# Nanobody substitutions against HapK

The target was the REDY-like protein HapK from Atribacterota.

Target sequence: MKQMQVIINLFNLKPGADAEEFKKWSKKVDQRTAPSQKGVYSLKVVELKKNDKGVNYQFAEIIKVLSNEAWEEALKTDEMIEVVKQWGKWGDSSSLVSWYGDLF

Starting nanobody, numbered sequentially along the chain: QVQLQESGGGLVQAGGSLRLSCAVSGIDFGYTIFYWYRQAPGKQRELVAIIWRKGDTDYADSAKGRFTISRDNTKNTVYLQMDNLKPEDTAVYYCNAYDDDDEYWGQGTQVTVSS

Folding the sequences together gives this model.
């Protein structure tokens, strides 16, 4: 029915970052701004409850978009450039791992 | 409860115009993506137009240059202006909404274009 791809981002916060402050900002700003962009259906952030299997991330970001190309275009908008800059207050960019794919 | 109610359909001669309305309640109108679809007898439902949350639009090839989707956030209403109508535009037209991973459909309004 609707054309859709999913982007999955895994990341950690910087050492000492305030996770509660990040989550409040994420709900108010990131999760509202990204879906306002053309081609973006939703952005949700999950606080991962860790296990002991040796590879841990604090957060997963799940983004439903028209396509990866539409997401790349959304990231070029002034609003999203600012959101990414603000994310950098808490987010550890060196930890970020990204995929995109098709729902089946 | 979410309600999408289409109106403005009817019988019109080829070359004429109609404006469809979709009155929306029960959802965050400003956070919703809206669509118009249509379905002709014996055919699959097809996309006509999209209006994204901030008002950007996309159109199916069959609608480009003739149809205009718009939204009025003060009236919680979505419109489809249809100009230069052709007999092949005859169909039931459906309003469709995508809101925070949920999808909703209106009941449809009949548009009939006579030659």
């Amino acid at each position: 029915m609707k054309q859709m791809q999913v982007i999955i981002n895994l990341f950690n916060l910087k050492p000492g970052a305030d996770a509660e402050e990040f989550k409040k900002w994420s709900k108010k700003v990131d999760q509202r701004t990204a879906p306002s962009q053309k081609g973006v259906y939703s952005l949700k952030v999950v606080e991962l409850k860790k296990n002991d299997k040796g590879v841990n991330y604090q957060f997963a970001e799940i983004i439903k978009v028209l396509s990866n190309e539409a997401w790349e275009e959304a990231l070029k908008t002034d609003e999203m450039i600012e959101v990414v800059k603000q994310w950098g207050k808490w987010g550890d960019s060196s930890s970020l791992v990204s995929w995109y794919g098709d729902l089946f | 409860q979410v309600q999408l109610q289409e109106s403005g359909g009817g019988l019109v001669q080829a070359g004429g115009s109609l404006r469809l309305s979709c009155a929306v309640s029960g959802i965050d109108f400003g956070y919703t993506i809206f669509y118009w679809y249509r379905q002709a007898p014996g055919k699959q439902r097809e996309l006509v137009a999209i209006i994204w949350r901030k008002g950007d639009t996309d159109y199916a090839d069959s609608a480009k240059g003739r149809f205009t989707i718009s939204r009025d956030n003060t009236k919680n209403t979505v419109y489809l202006q249809m100009d230069n109508l052709k007999p092949e535009d005859t169909a039931v037209y459906y309003c469709n909404a995508y809101d925070d991973d949920d999808e909703y459909w209106g009941q449809g309004t009949q548009v009939t274009v006579s030659s």

All structures were computed, and each outcome reflects a prediction model's assessment of the interface rather than a measurement.

## Round 1: Y98H/E103Q

Y98H/E103Q ranked lower than the starting design and was dropped. In the binder's CDR3, Y98 had rested against target K2, M4 and Y41, while E103 formed a salt bridge with K2. The smaller histidine reached only Y41, and the neutral glutamine had no lasting partner. Binder Y35 and N96 also lost K2, and D101 lost its hydrogen bond to target S42. Releasing K2 may explain the loss, though neither substitution was tested alone.

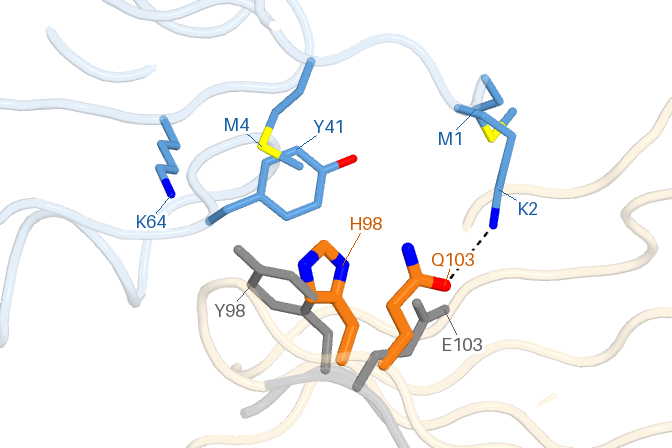
Y98H/E103Q near target K2, M4 and Y41, with old side chains gray, new ones orange and target residues blue. Only one of the repeated predictions is pictured each time, with dashes for its possible hydrogen bonds; a bond that most other predictions lack is treated as absent in the text.

## Round 2: D28T/D58N

D28T/D58N left the ranking about the same, so neither was kept. Binder position 28, in CDR1, had no consistent contact either way. In CDR2, D58 gave up its salt bridge with target K38, and asparagine only grazed K38 and L66. Binder Y31 also slipped off target P35. That salt bridge appeared dispensable here.

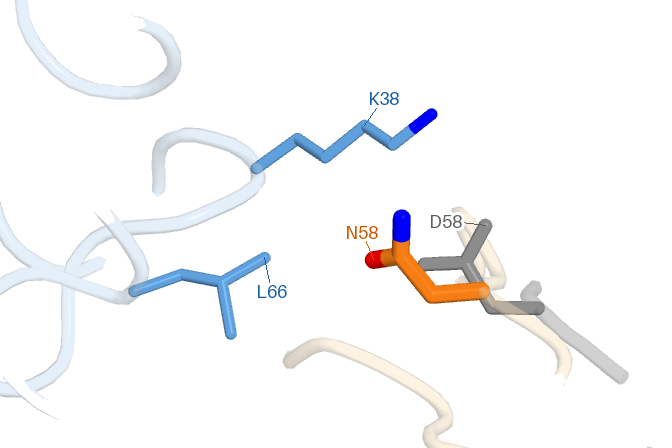
D58N beside target K38 and L66.

## Round 3: R53L/T57N

R53L/T57N brought a large predicted loss and was discarded. The model could no longer place the nanobody reliably. In CDR2, T57 had only brushed target K38, but R53 had lain against target P35 and hydrogen-bonded to the backbone of P35, V40 and Y41. Leucine's side chain cannot donate hydrogen bonds, making R53L the likelier cause.

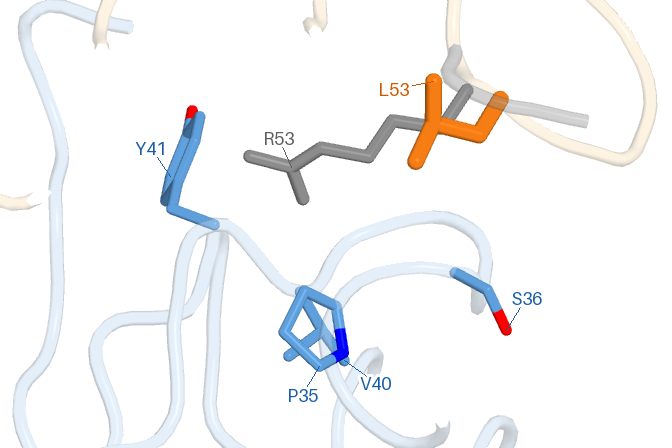
R53L among target P35, S36, V40 and Y41.

## Round 4: D56E

D56E made no appreciable difference and was not adopted. Both acidic side chains at this CDR2 position leaned on target K38, and the extra methylene found no new partner.

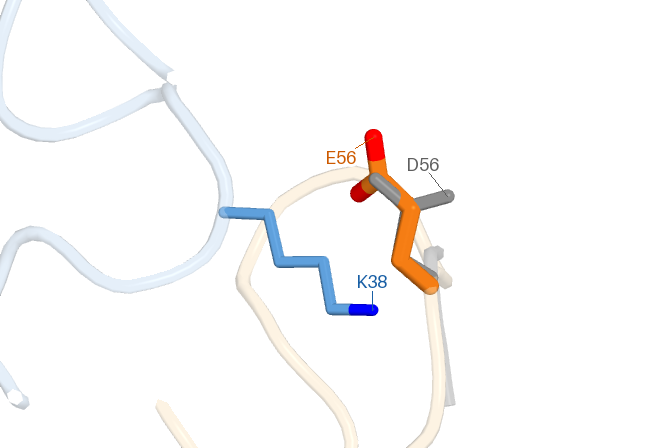
D56E next to target K38.

## Round 5: W52E

With W52E, the modelled interface deteriorated sharply, and tryptophan stayed. Binder W52, in CDR2, had covered target K38, G39 and Y41, where a loop runs into a strand. The variant had no dependable binding mode. Although glutamate could in principle pair with K38, it probably could not replace the broad, flat surface of the indole ring.

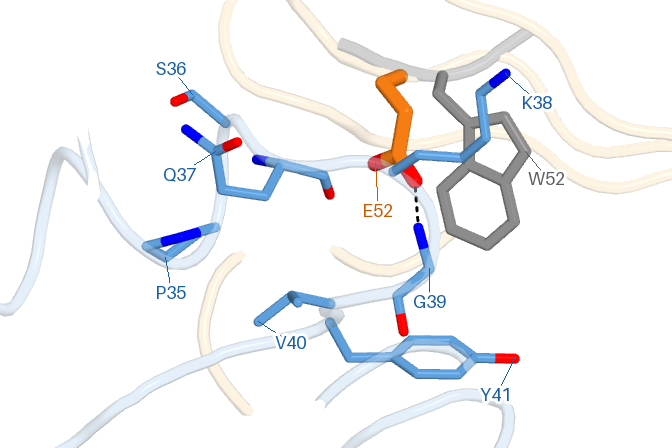
W52E by the target stretch from P35 to Y41.

## Round 6: Y31Q/R53Q

Y31Q/R53Q ranked far lower and was rejected. Binder Y31, in CDR1, had sat against R32 and P35 on a target helix, so this pair removed both an aromatic ring and the arginine that held the target backbone. The resulting placement was uncertain. Glutamine can donate hydrogen bonds but lacks arginine's reach and charge; either substitution could have contributed.

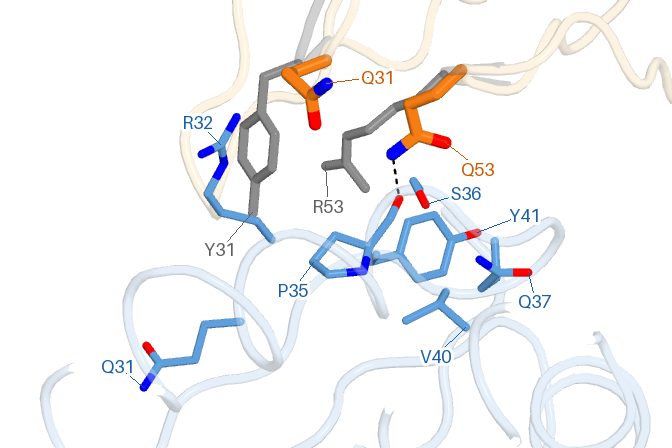
Y31Q/R53Q near target R32, P35, V40 and Y41.

## Round 7: T57G

The ranking held roughly steady with T57G, which was not carried forward. Glycine, like threonine, made only marginal contact with target K38, suggesting that this side chain contributed little. Binder D101 lost its hydrogen bond to target S42 without evident cost.

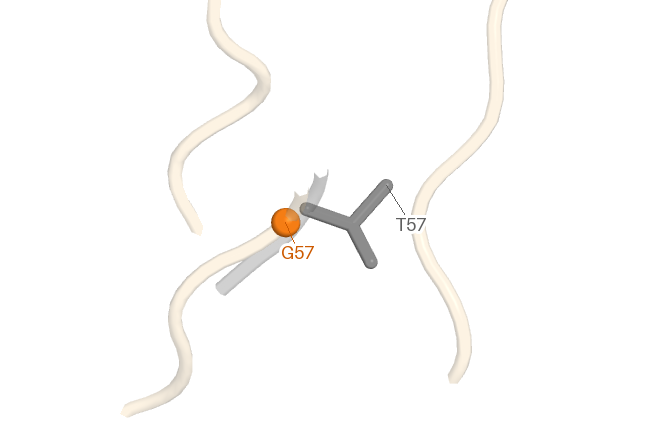
T57G, with no target residue close enough to be drawn.

## Round 8: R53W

R53W produced a large predicted loss and was set aside. Tryptophan lay against target P35 and S36, but arginine's hydrogen bonds to the backbone were gone. Binder Y35 gained contact with target Y41, while Y31 lost P35. Filling the space was apparently insufficient: backbone carbonyls need well-placed donors, which arginine's guanidinium group supplies.

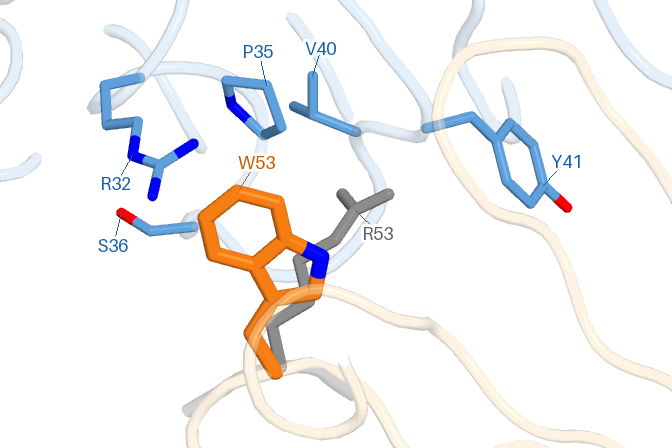
R53W with target R32, P35, S36, V40 and Y41.

## Round 9: R53Y

R53Y also ranked far lower, leaving the starting sequence as the working design. No reliable complex emerged. Tyrosine's hydroxyl, on a rigid ring, presumably could not reproduce arginine's bonding to the backbone of target P35, V40 and Y41.

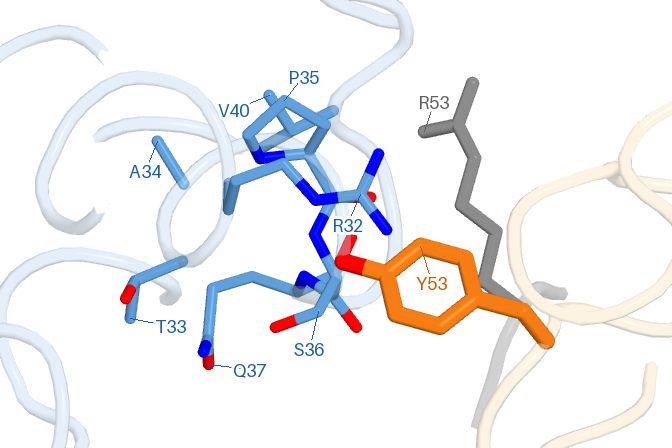
R53Y laid onto the earlier design's pose, near target P35, S36 and V40.

## Round 10: D101R

D101R gave a predicted gain and became the working design. In CDR3, D101 had formed a salt bridge with target K64 and a hydrogen bond with S42, yet arginine made no persistent target contact. Neighboring binder D100 settled against S42, while Y98 lost target K2. These contacts did not readily explain the gain, although removing one of a run of acidic residues may have let the loop sit differently.

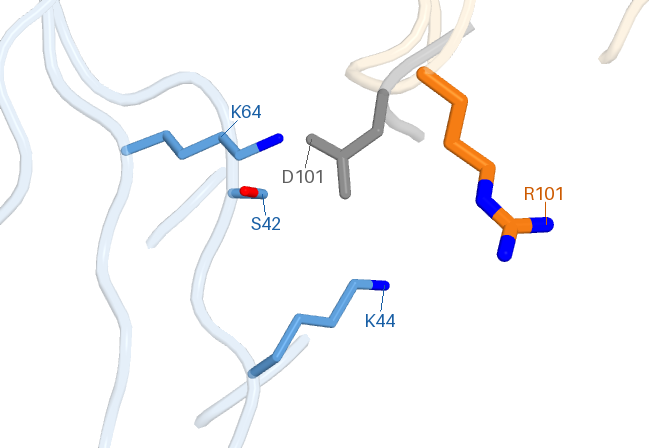
D101R near target S42, K44 and K64.

## Round 11: D100P

The modelled interface deteriorated badly with D100P, so it was dropped. Binder D100 had touched S42 and formed a salt bridge with K44 on a target strand, whereas the variant could not be positioned with confidence. Proline both removes the charge and constrains the backbone, and either effect could have disrupted CDR3.

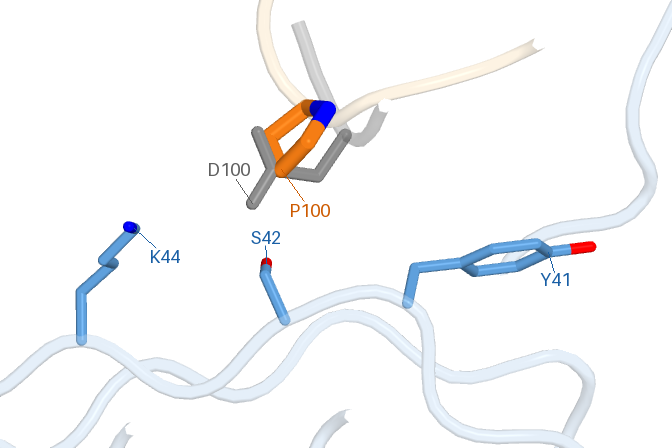
D100P laid onto the earlier design's pose, beside target Y41, S42 and K44.

## Round 12: R53Y/D58W

R53Y/D58W fell far below the working design and was discarded. The pair removed the binder's arginine bonds to the target backbone and its D58 salt bridge with K38, and no trustworthy arrangement was found. Since R53Y alone had already caused a large loss, this revealed little about tryptophan at 58.

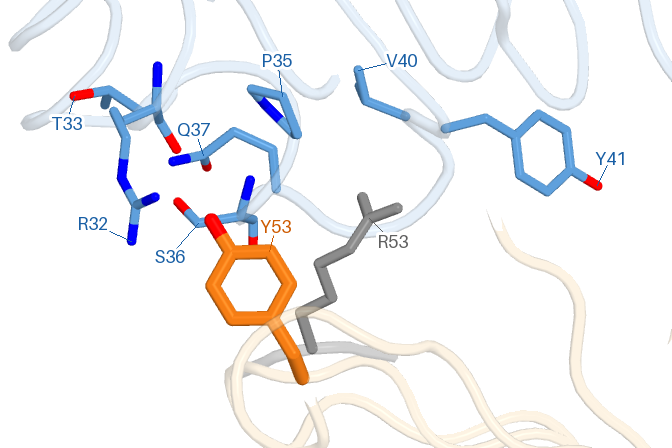
R53Y from the double variant laid onto the earlier design's pose, near target P35, V40 and Y41.

## Round 13: Y31F

Y31F ranked higher and joined D101R in the working design. By this point, binder Y31 touched only target P35, whereas phenylalanine contacted both R32 and P35. Binder D28 also gained a salt bridge with R32, and R53 reached target S36. Removing the hydroxyl may have let the ring nestle better against the proline and the arginine's aliphatic stem.

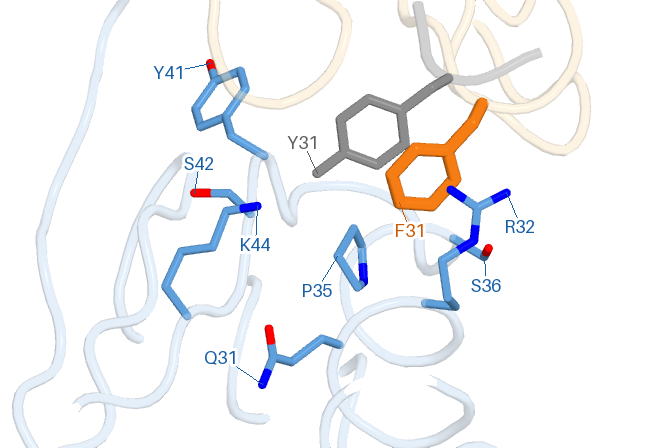
Y31F with target Q31, R32, P35 and S36.

## Round 14: D28E/Y35F

The modelled interface improved with D28E/Y35F, and both were carried forward. Binder E28 preserved the salt bridge with target R32 using a longer side chain. F35 kept the tyrosine's contact with target K2 and added Y41. The new aromatic contact was a plausible contributor, but neither substitution was isolated.

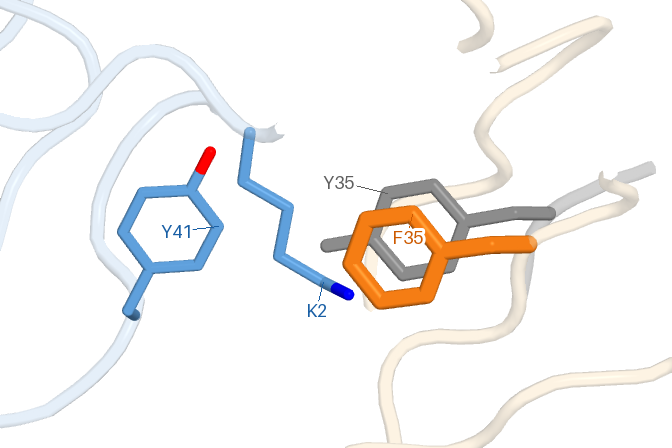
Y35F beside target K2 and Y41.

## Round 15: F31Q/I33Y

F31Q/I33Y led to a steep predicted loss and was not kept. In CDR1, F31 had lain against target R32 and P35, and I33 against Y41; the variant's placement was unreliable. Glutamine removed the ring, while tyrosine may have crowded the space isoleucine occupied. As in round 6, glutamine at 31 came with another substitution, so its own effect remained unknown.

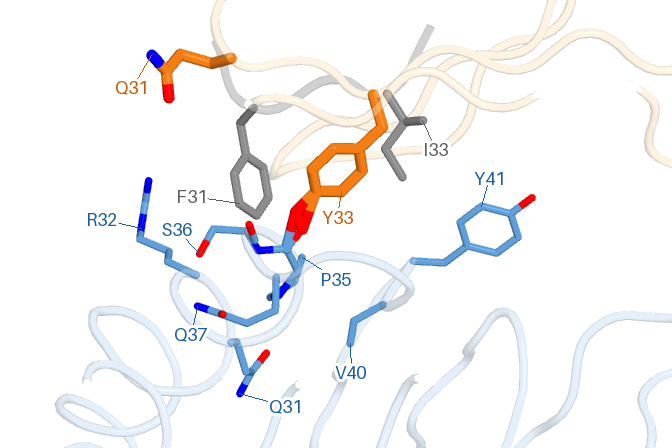
F31Q/I33Y near target R32, P35 and Y41.

## Round 16: D56E

D56E, now tested on the updated working design, ranked about level and was left out. Glutamate again rested on target K38 as aspartate had, suggesting that either length suited this position.

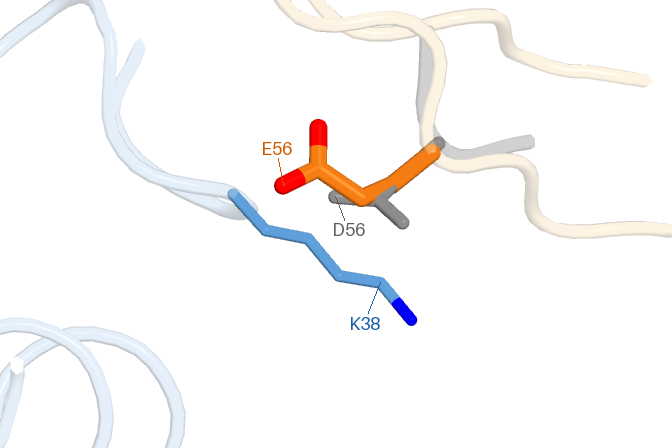
D56E alongside target K38.

## Round 17: K54R

K54R left the modelled interface essentially as good as before, and lysine was retained. Both residues at this CDR2 position touched target S36 and formed a salt bridge with E79, so either long, positive side chain seemed adequate.

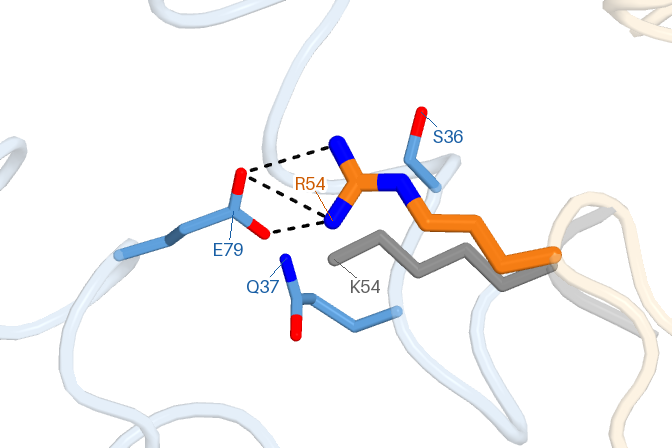
K54R near target S36, Q37 and E79.

## The final design

The best design overall came from round 14 and carried D28E/Y31F/Y35F/D101R. It ranked far higher than the start, with a confidently predicted interface.

Final sequence: QVQLQESGGGLVQAGGSLRLSCAVSGIEFGFTIFFWYRQAPGKQRELVAIIWRKGDTDYADSAKGRFTISRDNTKNTVYLQMDNLKPEDTAVYYCNAYDDRDEYWGQGTQVTVSS

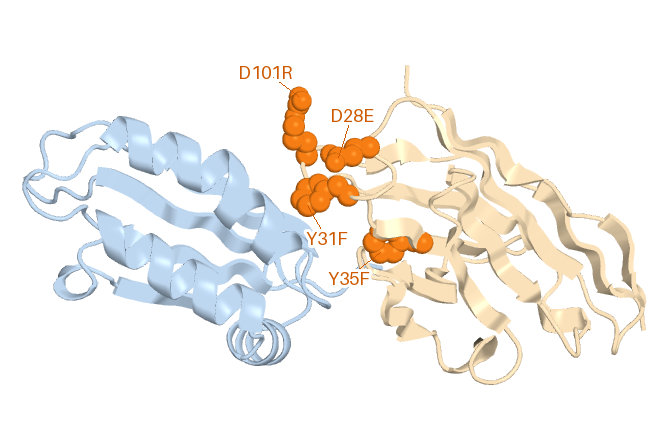
The final complex, with the target pale blue, the binder pale orange and side chains that differ from the start as orange spheres.

## What the predictions favor against HapK

The predictions favored an interface centered on the target stretch from R32 to K44. The clearest preferences were arginine at binder position 53, hydrogen-bonding to the backbone of target P35, V40 and Y41, and tryptophan at 52, covering K38, G39 and Y41. Phenylalanine at 31 suited target R32 and P35, while binder I33, F35 and Y98 surrounded target Y41 with hydrophobic and aromatic surface.

Around this core, the best design paired binder E28 with target R32, D100 with K44, E103 with K2, and K54 with E79. Not every salt bridge mattered equally: the one from binder D58 seemed optional, and arginine outranked aspartate at 101 despite losing the bridge to target K64. Binder positions 54, 56 and 57 tolerated the replacements tried.

The predictions argued most strongly against replacing binder R53, or putting glutamate at 52 or proline at 100. They also disfavored Y98H/E103Q and F31Q/I33Y, though only as pairs.